The starting design was a nanobody set against a largely hydrophobic surface of an NAD(P)-dependent oxidoreductase from Pseudomonadota. All structures and outcomes here were computed rather than measured, each effect resting on how a structure prediction scored the interface.

Target sequence: MRTIVFLGTGASTYIDVEAAERLGIRVRTVRGYGDRTIAEHAFALILASACHIAKMDRELRRGIWETPVGMELAGKRLGVIGTGGTGREVVKIAAAFGMEVVTWSRSAPPEDLPGTRVSLEELLATSDFVPLHLALNDATRGMLGRSQLEQMRPGAMLINVARAALVDEAALIDRLKSGHIAHAALDVFGQEPLPAGHPLTLLDNVTLTSHAAFKTREAMARLLSDGFDLLREDLRAVSRQST

Starting nanobody: QVQLQESGGGLVQAGGSLRLSCAASGGDVEIKQMAWFRQAPGKAREFAAGINWLLDTTDYEDSVKGRFTISRDNAKNTMYLQMNSLKPEDTAVYYCAAFVIEEDKATGELVVYVYWGKGTQVTVSS

Residues are numbered sequentially along each chain, not by an antibody scheme. The nanobody's framework residues Phe37, Phe47 and Trp116, with Phe99 of CDR3, covered a helical patch formed by target Phe228, Leu231 and Leu235. CDR2 lay against target Met220 and Ala221, while the long CDR3 reached the loop carrying target Phe214 and made a backbone hydrogen bond to the target's N-terminal strand.

The first round put histidine in place of Lys32, a CDR1 residue that grazed target Leu224. The variant scored about level with the start, which remained the working design. The histidine rested against target Met220, a contact that apparently added little.

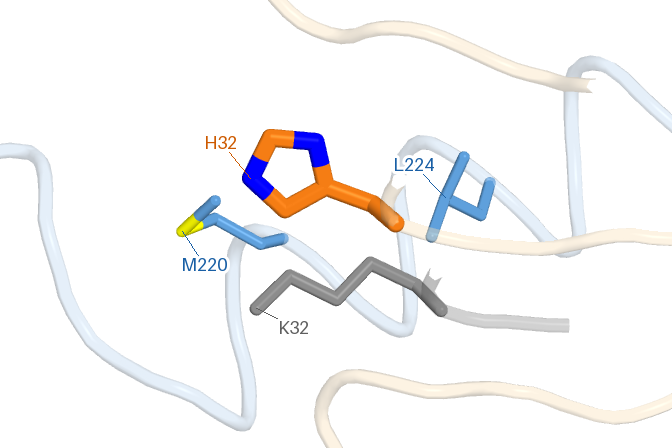
Histidine in place of Lys32 near target Met220 and Leu224, with the old side chain gray, the new one orange and target residues blue. Dashes in these pictures mark polar contacts in a single prediction; the description keeps to bonds found in a majority of the models.

Next came lysine in place of Glu103 in CDR3, where the glutamate touched target Phe214 and formed a salt bridge with Lys215. This too scored about the same and was set aside. In a shifted pose, the lysine paired with target Glu192 and hydrogen-bonded to His211, so one salt bridge may have compensated for the other.

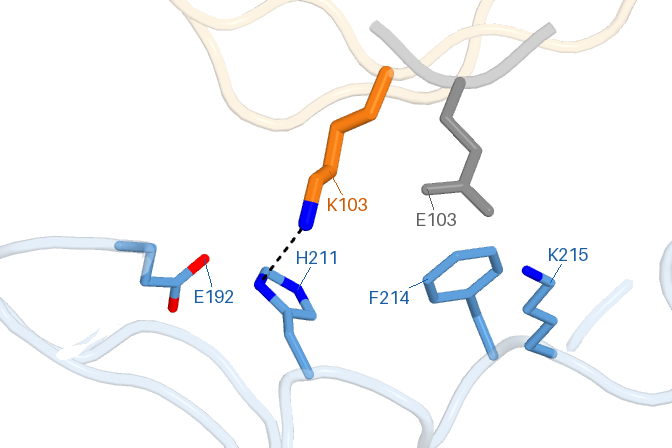
Lysine in place of Glu103, with target Glu192, His211, Phe214 and Lys215.

The third round combined leucine in place of Lys32, beside target Leu224, with tryptophan in place of Val111, which met target Phe6 from CDR3. The pair scored below the working design. The leucine settled against Leu224, and the tryptophan lay on target Val5 and Ile15 instead of Phe6. The large indole may have fitted the strand poorly, though its effect was not isolated.

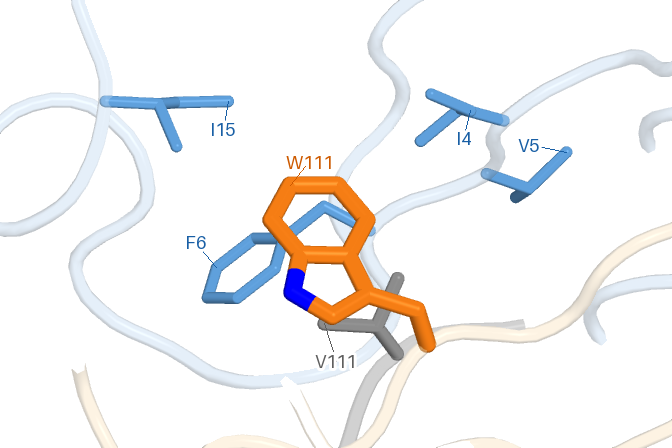
Tryptophan in place of Val111, with target Val5, Phe6 and Ile15.

Tryptophan in place of Glu109 was then tried with glutamate in place of Val114, both in CDR3. Glu109 had touched target Gly8 and hydrogen-bonded to Tyr14, while Val114 contacted target Leu231. The result fell below the working design. The tryptophan met target Phe6 and Tyr14, and the new glutamate hydrogen-bonded to target Thr3 while staying against Leu231. Losing the bond to Tyr14, or holding a charge against leucine, could have been the cost.

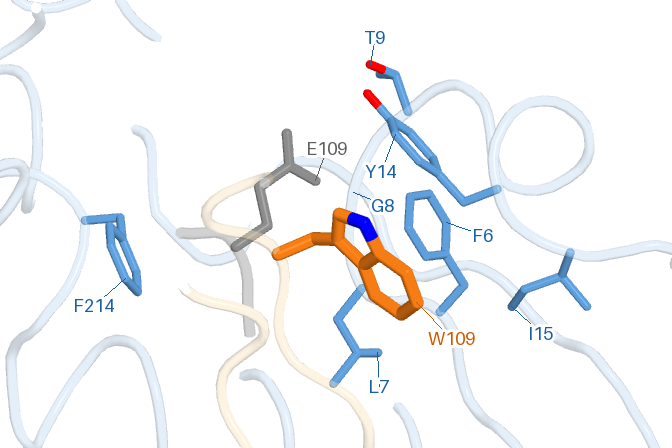
Tryptophan in place of Glu109, with target Phe6, Gly8 and Tyr14.

The fifth round put methionine in place of Gln33, which contacted target Leu224 from CDR1, and leucine in place of Glu103, the partner of target Lys215. This variant scored above the working design, and both replacements were carried forward. Met33 reached target Phe228, and Leu103 leaned on target His211. Nonpolar contact with these rings plausibly outweighed the lost salt bridge, although neither replacement could be credited alone.

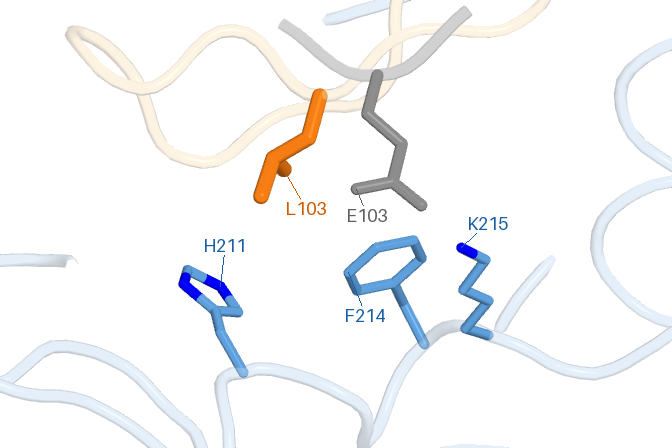
Leucine in place of Glu103, with target His211, Phe214 and Lys215.

Glutamate in place of Asp59, a CDR2 residue salt-bridged to target Arg232, came with alanine in place of Tyr113, a CDR3 residue that brushed target Val5. The score was essentially unchanged, and neither was kept. Glutamate preserved the bridge, and alanine skimmed target Arg2, Thr3 and Ile4, suggesting that the tyrosine ring had contributed little.

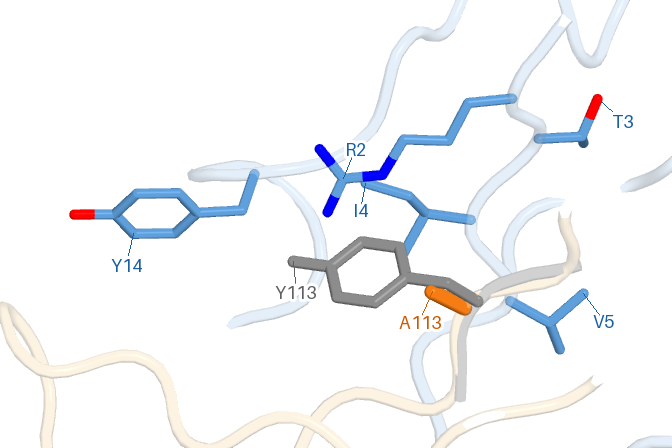
Alanine in place of Tyr113, with target Arg2, Thr3, Ile4 and Val5.

The seventh round tested proline in place of Leu110, which sat in CDR3 against target Tyr33, Phe214 and Leu223. It scored above the working design and was adopted. Proline kept the same partners, and the backbone of nearby binder Gly108 gained a hydrogen bond to target His211. Because its ring restricts the backbone, proline may have steadied a useful loop shape while preserving hydrophobic contact.

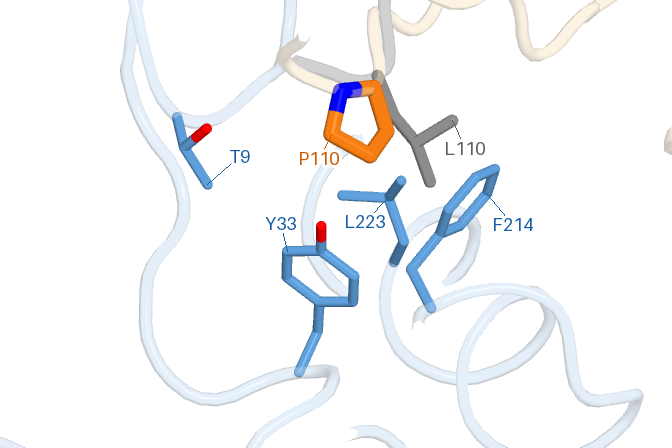
Proline in place of Leu110, with target Tyr33, Phe214 and Leu223.

Glycine in place of Val114 was paired with arginine in place of Tyr115. The valine now lightly touched target Thr3, Val5 and Leu231, and the tyrosine lay against target Arg2. The variant scored far below the working design. The pose shifted, leaving glycine just within reach of target Ile4 and arginine without a lasting partner. Added flexibility or the loss of side-chain contacts may have loosened this end of CDR3.

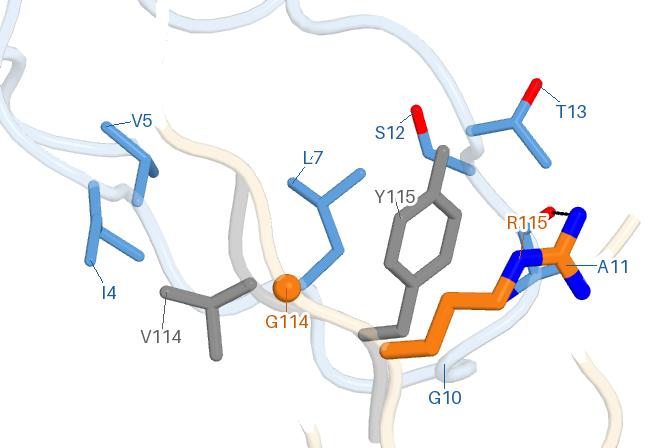
Glycine in place of Val114 and arginine in place of Tyr115, with target Ile4, Val5 and Leu7.

The ninth round put threonine in place of Val100, a CDR3 residue with no consistent target contact, and arginine in place of Tyr113, by then against target Ile4 and Tyr14. Together they scored above the working design and were retained. Thr100 still had no partner, and Arg113 only grazed target Phe6 and Thr13, so their own contacts did not explain the gain. It may have come from a shift in pose that brought binder Val114 and Trp116 against target Leu231.

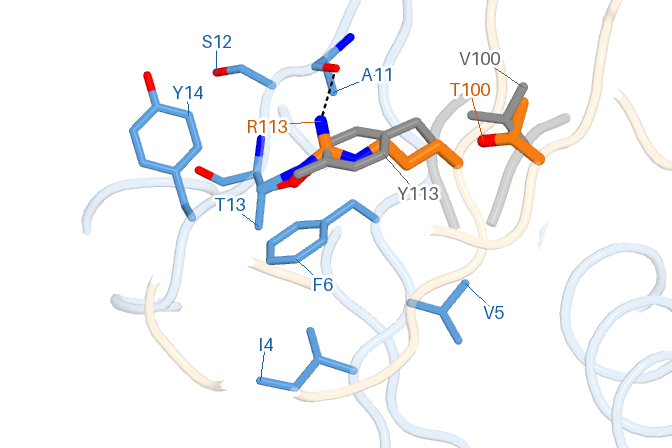
Arginine in place of Tyr113 and threonine in place of Val100, with target Ile4, Phe6, Thr13 and Tyr14.

Glutamine in place of Leu54 followed, together with aspartate in place of Pro110. The CDR2 leucine had nestled among target Arg217, Met220, Ala221 and Leu224, and the proline against target Phe214. This combination scored far below the working design. In an altered pose, glutamine held no steady contact and aspartate only brushed target Leu7, Phe214 and Met220. Polar groups are costly to strip of water, and these mostly nonpolar surfaces probably offered little in return.

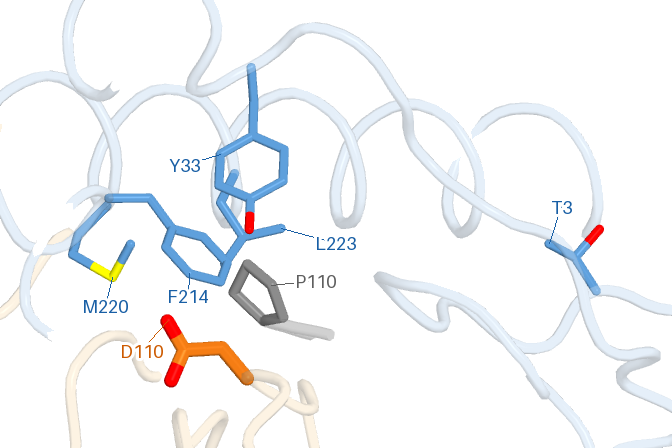
Aspartate in place of Pro110, with target Phe214, Met220 and Leu223.

The eleventh round put leucine in place of both Phe99, which spanned target Phe228 and Leu231, and Arg113, loosely beside target Phe6 and Thr13. The score came in below the working design's. Leu99 kept only Phe228, Leu113 met target Ile15, and a change of pose gave binder Leu103 backbone hydrogen bonds to target Thr13 and Ile15. These additions may not have made up for the aromatic ring's broader coverage of the helix.

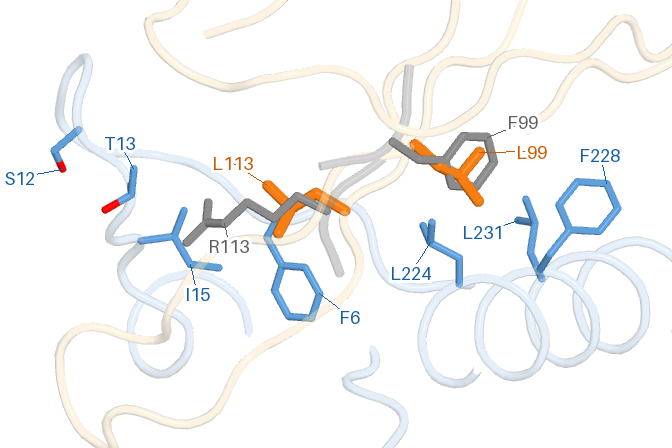
Leucine in place of Arg113 and of Phe99, with target Phe6, Ile15, Phe228 and Leu231.

Leucine in place of Ile101 was next combined with tyrosine in place of Leu103. The CDR3 isoleucine had contacted target Met220, Leu223 and Leu224, while Leu103 touched target His211 and Phe214. The pair scored below the working design. Leu101 retained only Met220, the tyrosine lay against target Phe214 and Lys215, and binder Thr107 and Gly108 lost backbone hydrogen bonds to target Arg163 and His211, respectively. Either change of shape could have unsettled the loop.

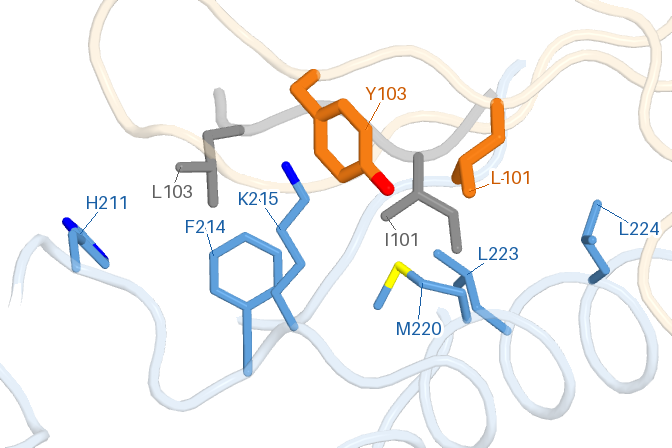
Leucine in place of Ile101 and tyrosine in place of Leu103, with target His211, Phe214, Met220 and Leu224.

In the thirteenth round, leucine in place of Ile101, on the same helical patch, accompanied glutamine in place of Val114, which rested on target Leu231. This variant also scored below the working design. Leucine reached target Phe214, Met220 and Leu223 but again missed Leu224, and glutamine traded Leu231 for target Leu7. The original β-branched side chains may have suited the helix better, though neither replacement was tested alone.

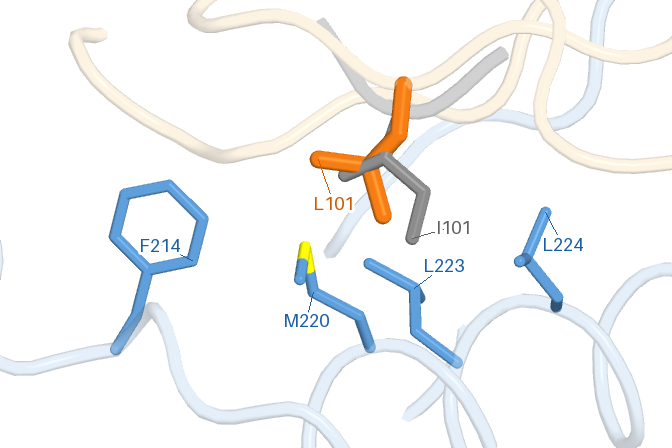
Leucine in place of Ile101, with target Phe214, Met220, Leu223 and Leu224.

Lysine in place of Leu54, which covered target Met220 and its neighbors, was tried with tyrosine in place of Phe99, on target Phe228 and Leu231. The score dropped far below that of the working design. Tyrosine kept the same partners, whereas lysine found none and binder Leu55 lost target Ala221. The lost CDR2 contacts seemed the likelier cause, although a penalty from the added hydroxyl could not be excluded.

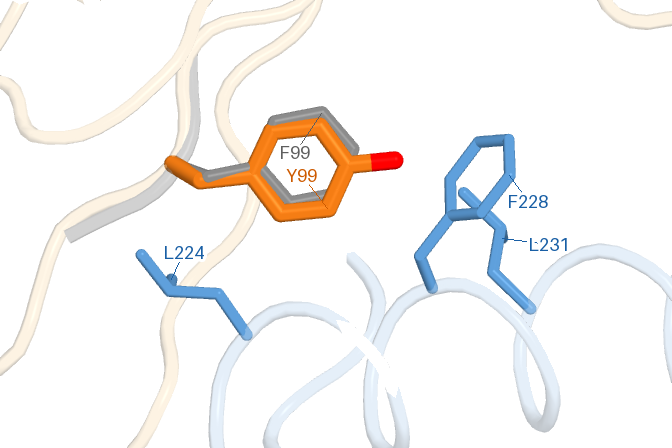
Tyrosine in place of Phe99, with target Leu224, Phe228 and Leu231.

The fifteenth round put serine in place of Pro110, which lay against target Phe214. It scored below the working design. Serine still touched Phe214, so the contacts did not explain the decline, but a more flexible, less hydrophobic residue may have supported the loop less well.

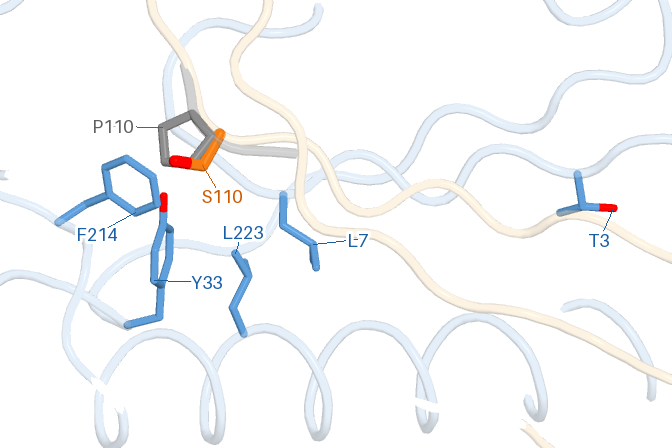
Serine in place of Pro110, with target Tyr33, Phe214 and Leu223.

The best design overall was the one from the ninth round, carrying Met33, Thr100, Leu103, Pro110 and Arg113. It scored far above the start, and its interface was predicted with confidence.

Final nanobody: QVQLQESGGGLVQAGGSLRLSCAASGGDVEIKMMAWFRQAPGKAREFAAGINWLLDTTDYEDSVKGRFTISRDNAKNTMYLQMNSLKPEDTAVYYCAAFTIELDKATGEPVVRVYWGKGTQVTVSS

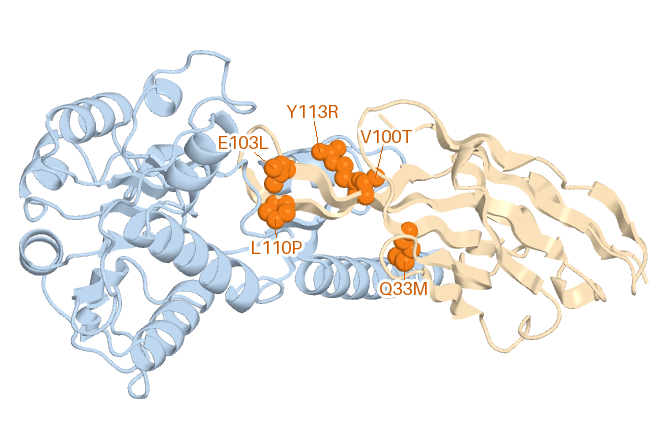
The final complex, with the target pale blue, the nanobody pale orange and side chains that differ from the start as orange spheres.

Against this target, the predictions favored broad hydrophobic cover of the helix: binder Leu54 and Ile101 over target Met220 and Leu224, and binder Met33, Phe37, Phe47, Phe99, Val114 and Trp116 over the stretch from target Phe228 to Leu235. Beside target Phe214 they favored nonpolar Leu103 and Pro110, the proline being the only gain traced to a single replacement. Polar contacts completed the fit, with CDR3 backbone hydrogen bonds to target Phe6, Arg163 and His211, and salt bridges from binder Glu61 and Glu109 to target Arg232 and Arg163, respectively. The predictions argued against small polar residues at binder position 110 and, on the weaker evidence of paired replacements, against polar residues at 54 or 114, glycine at 114, leucine at 99 or 101, and bulky aromatics at 103, 109 or 111.